Client: The target is a putative Fis family transcriptional regulator from Amycolatopsis methanolica.

Target sequence: MIEFGRAGPQTLENLSLRVAVASEHGVGDHLVDRILAPLLAQGEFGQELVSSLDAFLAAGMNTAAAAKVLVIHPNTVRYRINQAKHLSGRKLESAQDISEVGWALRRHEWKSRARRLRDSGG

Starting antibody Fv: VH: QVQLVQSGAEVKKPGSSVKVSCKASGGTFSNSSSSWVRQAPGQGLEWMGGILTYLGLANYAQKFQGRVTITADESTSTAYMELSSLRSEDTAVYYCARRNFFFAPDPNDDDRNPLIWGQGTTVTVSS VL: QSALTQPASVSASPGQSITISCTGTSSDVKQIDPVSWYQQHPGKAPKLLIFDFDQLGSGVSHRFSGSKSGNTASLTISGLQAEDEADYYCSSHTRSGERVFGTGTKVTVL

This is the structural model for those sequences.
Amino acid sequence: MIEFGRAGPQTLENLSLRVAVASEHGVGDHLVDRILAPLLAQGEFGQELVSSLDAFLAAGMNTAAAAKVLVIHPNTVRYRINQAKHLSGRKLESAQDISEVGWALRRHEWKSRARRLRDSGG
Amino acid sequence: QVQLVQSGAEVKKPGSSVKVSCKASGGTFSNSSSSWVRQAPGQGLEWMGGILTYLGLANYAQKFQGRVTITADESTSTAYMELSSLRSEDTAVYYCARRNFFFAPDPNDDDRNPLIWGQGTTVTVSS
Amino acid sequence: QSALTQPASVSASPGQSITISCTGTSSDVKQIDPVSWYQQHPGKAPKLLIFDFDQLGSGVSHRFSGSKSGNTASLTISGLQAEDEADYYCSSHTRSGERVFGTGTKVTVL
Repeated sequence: MIEFGRAGPQTLENLSLRVAVASEHGVGDHLVDRILAPLLAQGEFGQELVSSLDAFLAAGMNTAAAAKVLVIHPNTVRYRINQAKHLSGRKLESAQDISEVGWALRRHEWKSRARRLRDSGG
Repeated sequence: QVQLVQSGAEVKKPGSSVKVSCKASGGTFSNSSSSWVRQAPGQGLEWMGGILTYLGLANYAQKFQGRVTITADESTSTAYMELSSLRSEDTAVYYCARRNFFFAPDPNDDDRNPLIWGQGTTVTVSS
Repeated sequence: QSALTQPASVSASPGQSITISCTGTSSDVKQIDPVSWYQQHPGKAPKLLIFDFDQLGSGVSHRFSGSKSGNTASLTISGLQAEDEADYYCSSHTRSGERVFGTGTKVTVL
């Protein structure tokens, strides 16, 4: 195999850090685009779906607990979760689905928290 | 408490455009939508469109598609609605409304889903 | 094309109760988000009264209540007072994500 003629400890170190930063941001942003963007394309309704999905997962996928937090009827939670599954193409039946949806929601939330801190702090 | 302050009344001629602003102040509004609703004299409420402000992602009622543009400037916490090719039937009060979204709900927060309305902007279209 | 139909007006004497209906009449509204109710006094912006068919908005009097039967939502005002004289609108989202307001109901206190 051909060695990198310019490869040194600092170069490899910089590539590792660069990959870690890129893959943390890139994977999260990719998952948001795949999973949440189809919901968000529905405007305010779609944003309500995202918020309900987030509360549902945070409640351990418990409809009644999510409904209490959202201050809505459990039937409305079920309706919104079903619509979110339909639009995202995610059934929430596998560990992979739940993990990727959760990652997308955390990435989306992180971007929103960063904006809030900037706005409140100056 | 978030407050919405809209730009002042406007008198316009047919065929021109109007751009109404809606500035949010006094709170956190980073993850919100801004909606635009108009009301002609003696008539009901009519939704025109909205924008997910933090994404710049707008959607429009079909009736206004092609004449309305809704934008947001997150750095100034201001949403805009521009209506072009004005006609006399566009004479109305134009309201903005804002709704915050929450992620990872806080059970100690009693104010989870406030909908805040601006004061309205009267637009009169006459020759 | 209004997807949510309300009576044009309702009147009653102080202390009586009234009910305002809101009916989805097209296929677009049969799979919509739950109904909210707004009160609007002349010259003022609308105020949220009820969301999710029957949940009171913050600081709203318990004289207001909401219900649902089939594709019809209802707003009831009990113990009618002079300040309840206003226009009332139901609202929801269509399947395509458009917000829709009902045709509006003028409440007159006799």

Consultant: All structures and binding effects here are computed, not measured.

Client: Numbering each chain sequentially, what happens to binding in a first trial with heavy chain (HC) Asn31→Arg and Ala104→Val, plus light chain (LC) Asp33→Glu?

Consultant: Binding is predicted to improve, so this becomes the parent sequence. LC Glu33 in CDR-L1 keeps its contact with target Phe45 and its salt bridge to Arg80, while reaching Tyr79 and escaping the like charge of Glu48. HC Val104 in CDR-H3 packs against target Asp54, which alanine only grazed. These gains may outweigh HC Arg31 losing a hydrogen bond to target Ser112 and approaching the positive Arg116.

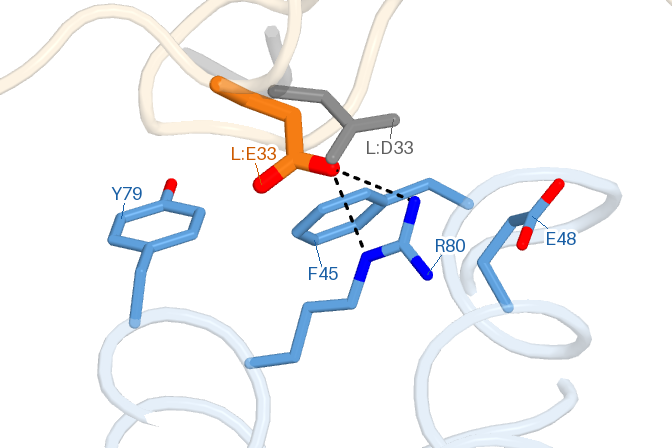
LC Asp33→Glu near target Phe45, Glu48, Tyr79 and Arg80, with the old side chain gray, the new orange and the target blue. Throughout, dashed lines are the polar contacts of just the one model drawn; the text counts only contacts that most of the models share.

Client: How does HC Phe103→Met with LC Pro34→Asp and Gln55→Gly look?

Consultant: Very poor; predicted binding deteriorates sharply, with no reliable pose to show new contacts. In the parent, HC Phe103 lies against target His108 and Glu109, and LC Pro34 against Thr76, while LC Gln55 contributes little contact. Any of the changes could be responsible.

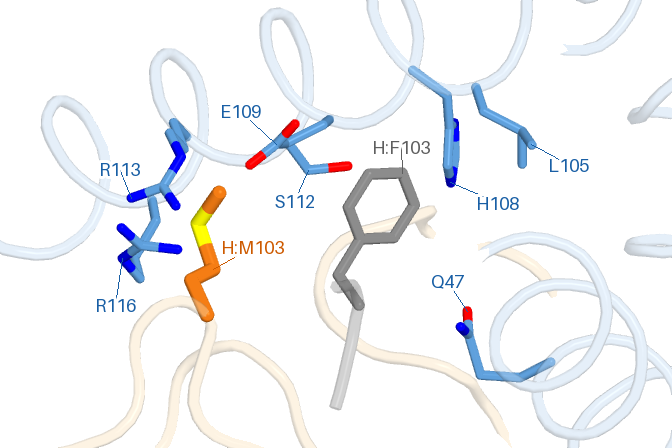
HC Phe103→Met, overlaid on the parent pose, near target His108 and Glu109.

Client: Is weaker binding predicted for HC Tyr54→Thr and Leu55→Trp with LC Pro34→Val?

Consultant: Yes, predicted binding is much weaker, and the pose is uncertain. HC Tyr54 in CDR-H2 hydrogen-bonds to target Gln47 and His108 and packs against both, a reach threonine lacks. Tryptophan may also crowd target Leu40, where HC Leu55 sits, and LC Pro34 is lost too.

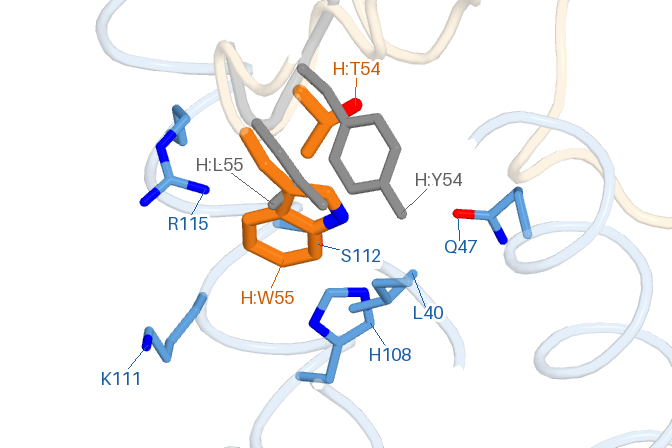
HC Tyr54→Thr and Leu55→Trp, overlaid on the parent pose, near target Leu40, Gln47 and His108.

Client: What happens with HC Tyr54→Ala, Phe101→Leu and Phe102→Leu?

Consultant: Modelled binding deteriorates greatly, and no convincing complex emerges. Three aromatic rings disappear together, including that of HC Phe101, which covers target Glu44, Gln47 and Glu48. HC Phe102 bonds to target Ser51 through its backbone, which leucine could in principle preserve.

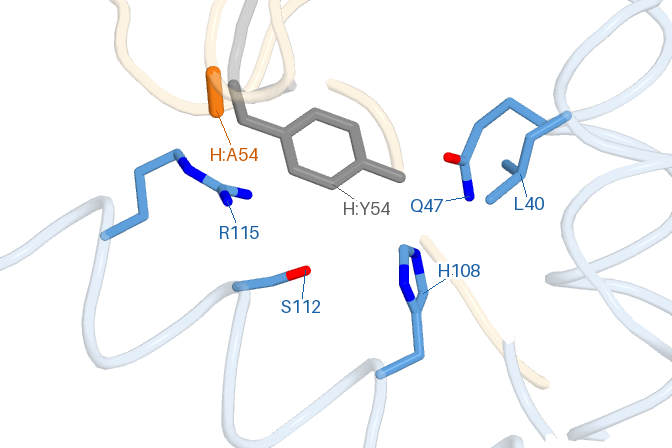
HC Tyr54→Ala, overlaid on the parent pose, near target Gln47, His108 and Ser112.

Client: How does the trial of HC Ser30→Asp, Leu57→Val and Arg99→Leu look?

Consultant: Very poor; computed binding falls steeply, without a dependable pose. Leucine cannot replace HC Arg99's salt bridges to target Glu44 and Glu48, and valine shortens a side chain resting on target Leu40. HC Ser30 had only brushed target Arg116.

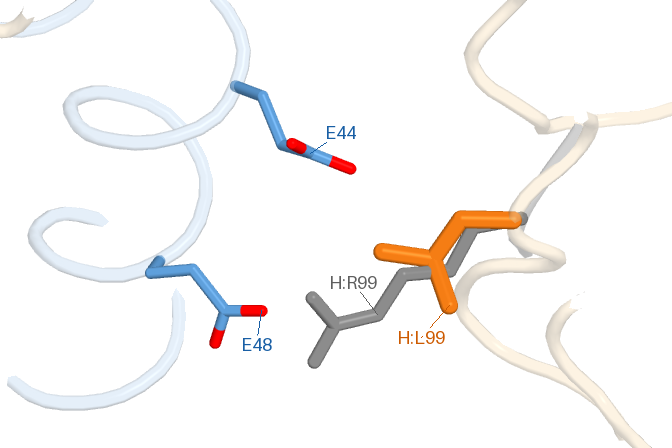
HC Arg99→Leu, overlaid on the parent pose, near target Glu44 and Glu48.

Client: Is LC Pro34→Asp with His93→Tyr expected to bind less well than the parent sequence?

Consultant: Yes, far weaker binding is predicted, with no settled pose. LC Pro34 packs against target Thr76, and LC His93 in CDR-L3 against Phe45. Aspartate puts a charge where a rigid, nonpolar ring sat, and tyrosine may be too large for histidine's place.

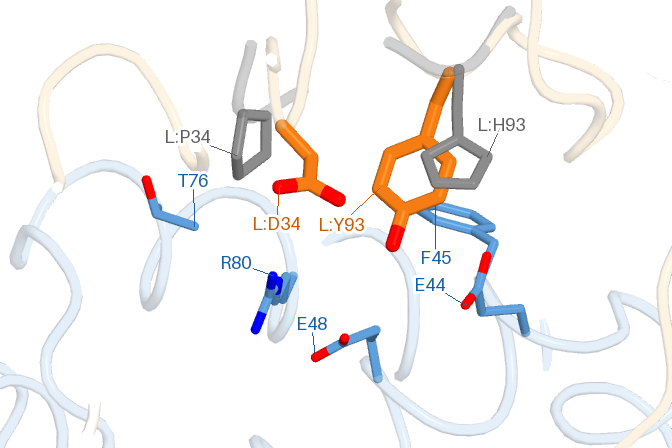
LC His93→Tyr and Pro34→Asp, overlaid on the parent pose, near target Phe45 and Thr76.

Client: What happens when the binder carries HC Val104→Ser with LC Asp52→Gln and Ser96→Ile?

Consultant: Binding is expected to drop a long way, and the placement is unresolved. LC Asp52 in CDR-L2 hydrogen-bonds to target Thr76 and the His73 backbone, an arrangement a longer, neutral glutamine may not reproduce. HC Val104's packing on target Asp54 is also at stake, whereas LC Ser96 was peripheral.

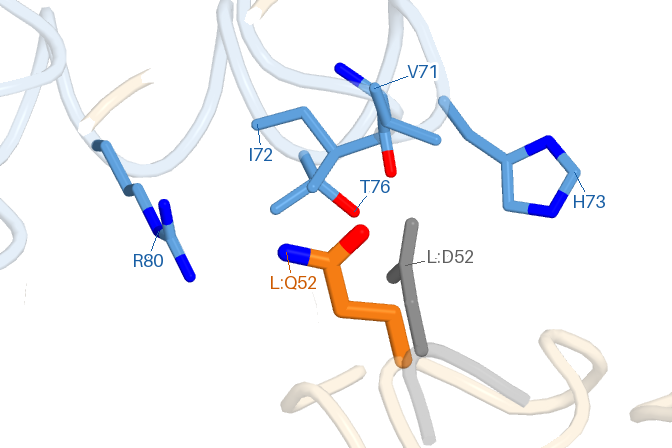
LC Asp52→Gln, overlaid on the parent pose, near target Ile72, His73 and Thr76.

Client: How do HC Leu55→Ile, Phe103→Met and Pro105→Ser look?

Consultant: Promising: predicted binding improves, and this becomes the parent sequence. The pose shifts, with flexible HC Met103 keeping target His108 and Glu109 while adding Asp54. HC Ile55 retains target Leu40 but loses His108, and HC Ser105 gives up proline's packing on target Ala55 and Val69. Removing proline may let CDR-H3 settle differently, though no change is isolated. Methionine at HC 103 is evidently acceptable in this company.

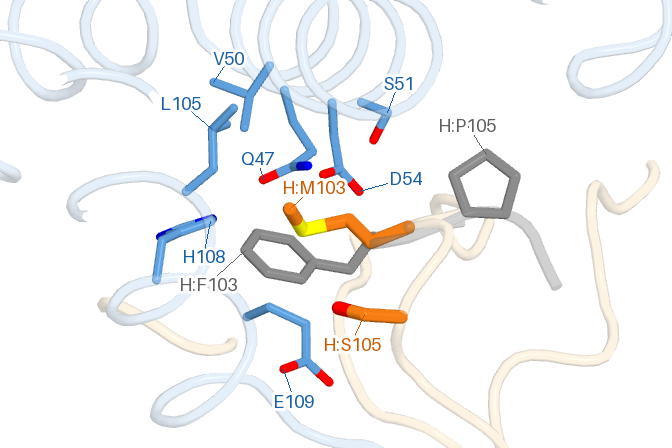
HC Phe103→Met and Pro105→Ser near target Asp54, His108 and Glu109.

Client: Is weaker binding expected with LC Gln31→Ser, Pro34→Asp and His93→Tyr?

Consultant: Yes, computed binding is much weaker, with no trustworthy pose. LC Gln31 has no stable target contact, so suspicion falls on the other two changes, beside target Thr76 and Phe45.

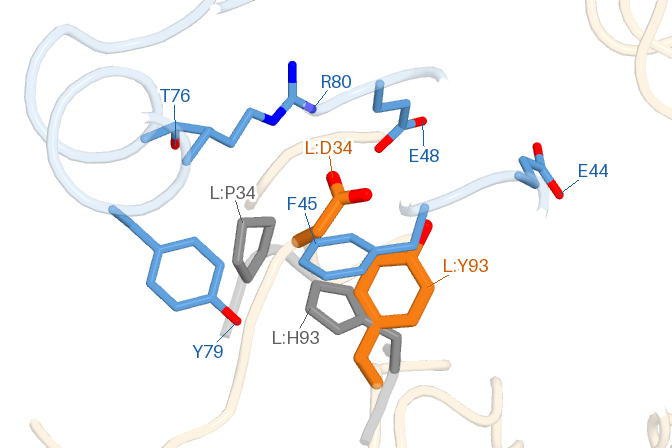
LC His93→Tyr and Pro34→Asp, overlaid on the parent pose, near target Phe45, Thr76 and Tyr79.

Client: What happens with HC Thr28→Val and Phe101→Asp plus LC His93→Phe?

Consultant: Binding is predicted to deteriorate severely, leaving the pose undefined. Aspartate at HC 101 would replace a ring with negative charge beside target Glu44 and Glu48, inviting repulsion. LC His93's contact with target Phe45 is altered as well, while HC Thr28 was marginal.

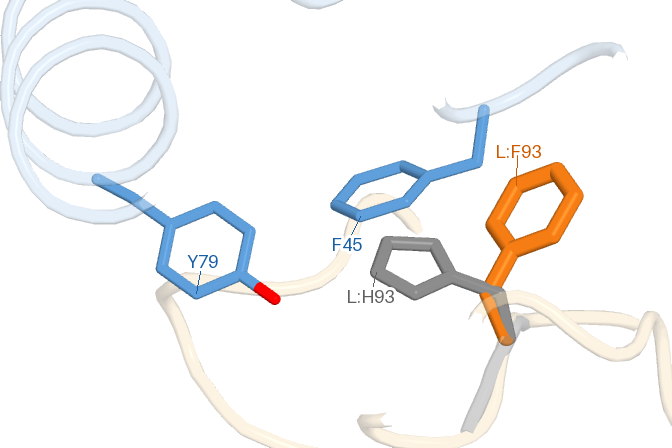
LC His93→Phe, overlaid on the parent pose, near target Phe45 and Tyr79.

Client: How does HC Arg99→Thr with LC Gln55→Thr look?

Consultant: Poor; predicted binding deteriorates. HC Thr99 only skims target Glu44, losing arginine's packing and salt bridges with Glu44 and Glu48. LC Thr55 loses just a faint contact with target His73, so the missing positive side chain is the likelier cause.

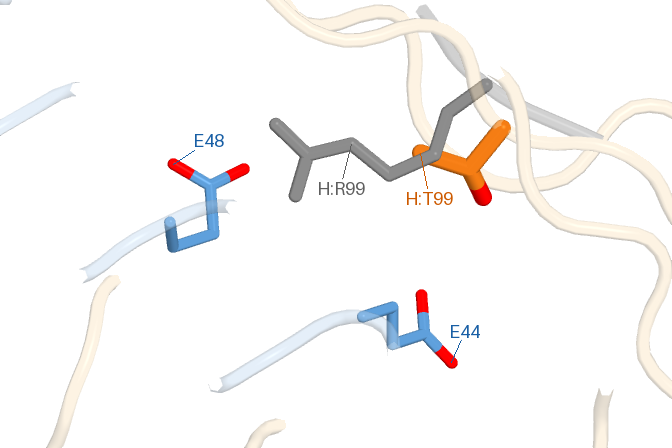
HC Arg99→Thr near target Glu44 and Glu48.

Client: Is weaker binding predicted for HC Asn59→Phe and Arg112→Ser?

Consultant: Yes, modelled binding is far weaker, and no firm pose is found. Serine is probably too short for HC Arg112's hydrogen bond to the target Val69 backbone. Phenylalanine may crowd target Ala41, Gln42 and Gly43, which HC Asn59 only grazed.

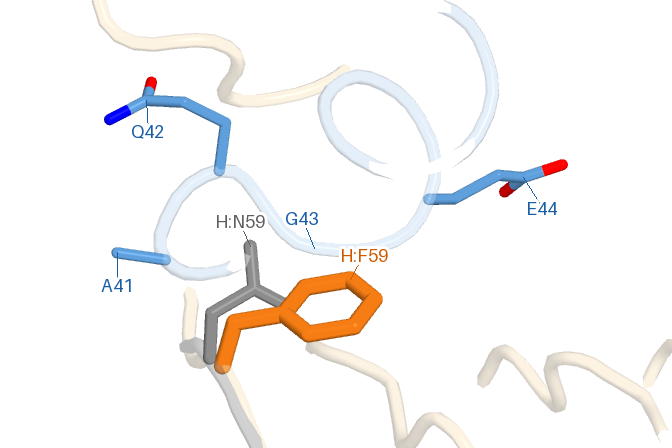
HC Asn59→Phe, overlaid on the parent pose, near target Ala41, Gln42 and Gly43.

Client: What happens in the trial of HC Gly56→Asp and Asn113→Gly?

Consultant: Computed binding improves, making this the parent sequence. Neither position had a steady target contact, and HC Asp56 now just brushes target Arg115, a compatible charge. HC Tyr54 and Ile55 regain contact with target His108, although HC Met103 loses it and HC Arg99 loses its Glu44 salt bridge. The contacts do not clearly explain the gain.

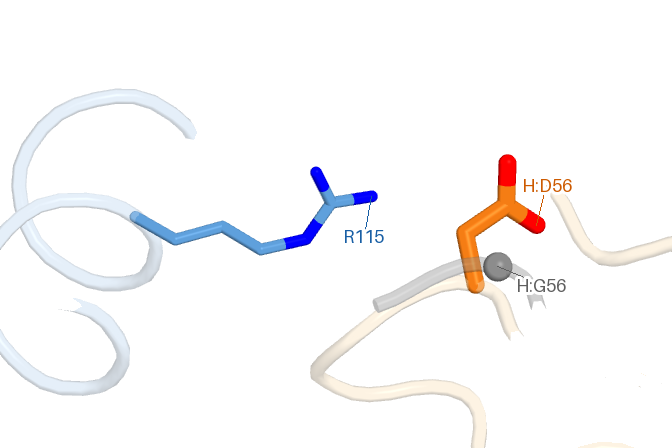
HC Gly56→Asp near target Arg115.

Client: How does HC Asn100→Pro with LC Phe53→Gly and His93→Tyr look?

Consultant: Very poor; expected binding falls sharply, with no credible pose. Only LC His93 had steady contacts, now with target Phe45 and Tyr79. The new proline and glycine could also reshape their loops.

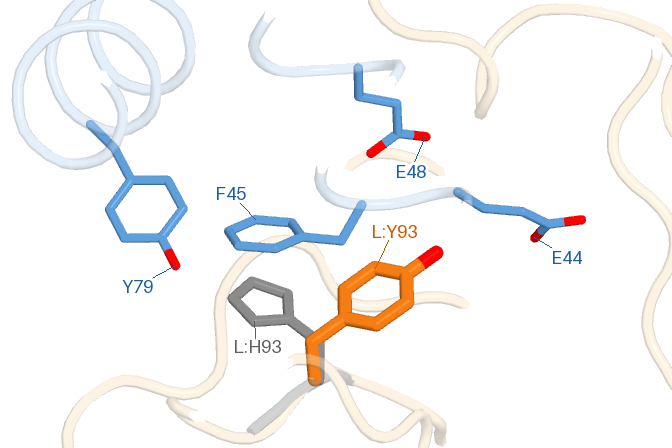
LC His93→Tyr, overlaid on the parent pose, near target Phe45 and Tyr79.

Client: Is weaker binding expected from HC Leu115→Glu with LC Pro34→Asp and His93→Tyr?

Consultant: Yes, it is predicted to be much weaker, and the pose is unclear. HC Leu115 makes no lasting target contact, but both LC residues pack against target Tyr79 in the parent, so that patch may be disrupted.

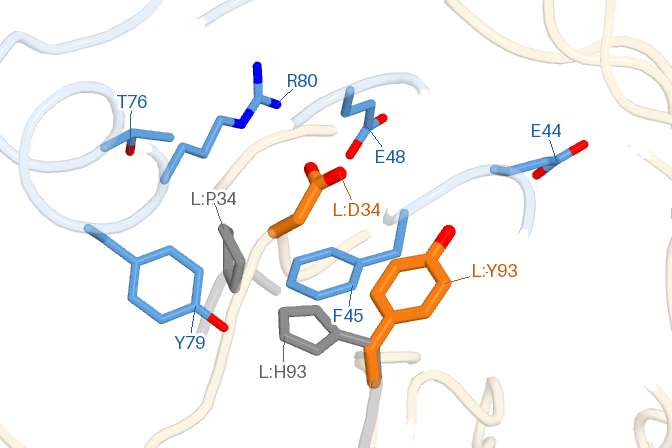
LC Pro34→Asp and His93→Tyr, overlaid on the parent pose, near target Phe45 and Tyr79.

Client: What happens with LC Gln31→Ser, Pro34→Asp and Asp54→Ser?

Consultant: Binding is expected to deteriorate greatly, without a secure pose, even though LC His93 is retained. LC Pro34's ring no longer lies against target Tyr79, and LC Asp54's hydrogen bond to target His73 may be lost too.

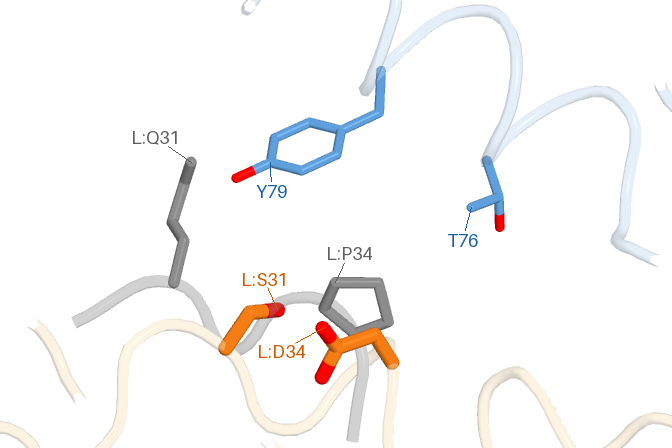
LC Pro34→Asp and Gln31→Ser near target Thr76 and Tyr79.

Client: How do LC Pro34→Asp and His93→Tyr look alone on this parent sequence?

Consultant: Very poor; predicted binding drops steeply, again with no reliable pose. The pair suffices for the loss, plausibly by spoiling the fit against target Phe45 and Tyr79, but their separate shares remain unknown.

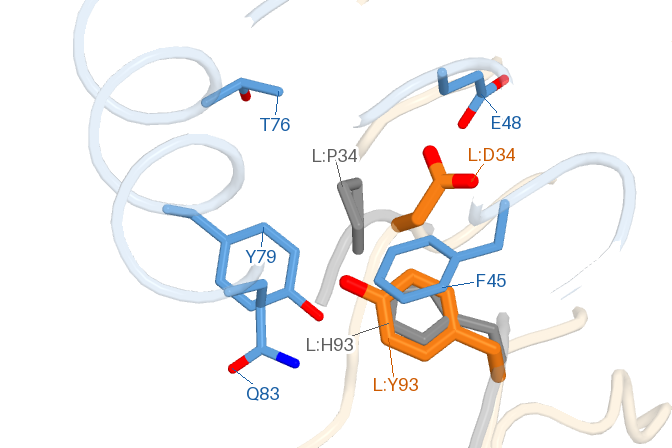
LC Pro34→Asp and His93→Tyr, overlaid on the parent pose, near target Phe45 and Tyr79.

Client: Which design is best overall?

Consultant: The one carrying HC Asn31→Arg, Leu55→Ile, Gly56→Asp, Phe103→Met, Ala104→Val, Pro105→Ser and Asn113→Gly, with LC Asp33→Glu. It is predicted to bind far better than the start, with a confidently modelled interface.

Final sequence: VH: QVQLVQSGAEVKKPGSSVKVSCKASGGTFSRSSSSWVRQAPGQGLEWMGGILTYIDLANYAQKFQGRVTITADESTSTAYMELSSLRSEDTAVYYCARRNFFMVSDPNDDDRGPLIWGQGTTVTVSS VL: QSALTQPASVSASPGQSITISCTGTSSDVKQIEPVSWYQQHPGKAPKLLIFDFDQLGSGVSHRFSGSKSGNTASLTISGLQAEDEADYYCSSHTRSGERVFGTGTKVTVL

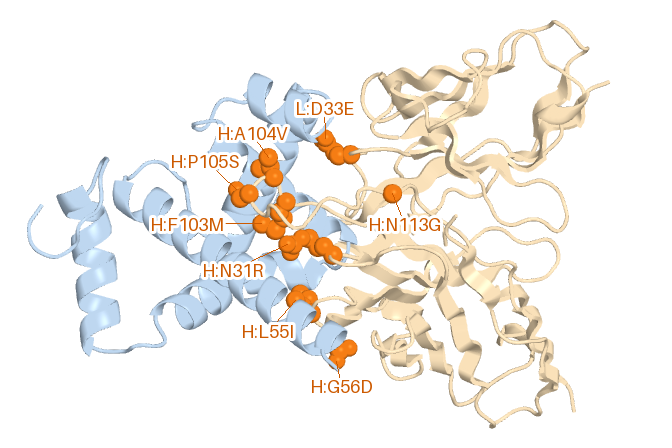
The whole final complex, target pale blue and binder pale orange, with side chains that differ from the start as orange spheres.

Client: What does this target want from a binder?

Consultant: The predictions favor a long, positive side chain at HC 99 and an aromatic ring at HC 101, facing target Glu44 and Glu48. They favor tyrosine at HC 54 between target Gln47 and His108, and aliphatic residues at HC 55 and 57 on target Leu40. In the final model, HC Met103, Val104 and Ser105 gather around target Asp54, combining packing with hydrogen bonds.

On the LC, they favor Glu33, Pro34 and His93 against target Tyr79, with His93 also on Phe45, and aspartates at 52 and 54 hydrogen-bonding to the target's His73 and Thr76 region.

They argue against shrinking HC Tyr54, neutralizing HC Arg99, putting negative charge beside the target's glutamates, or replacing LC Pro34 or His93. Because changes always came in groups, these position-level preferences remain inferences.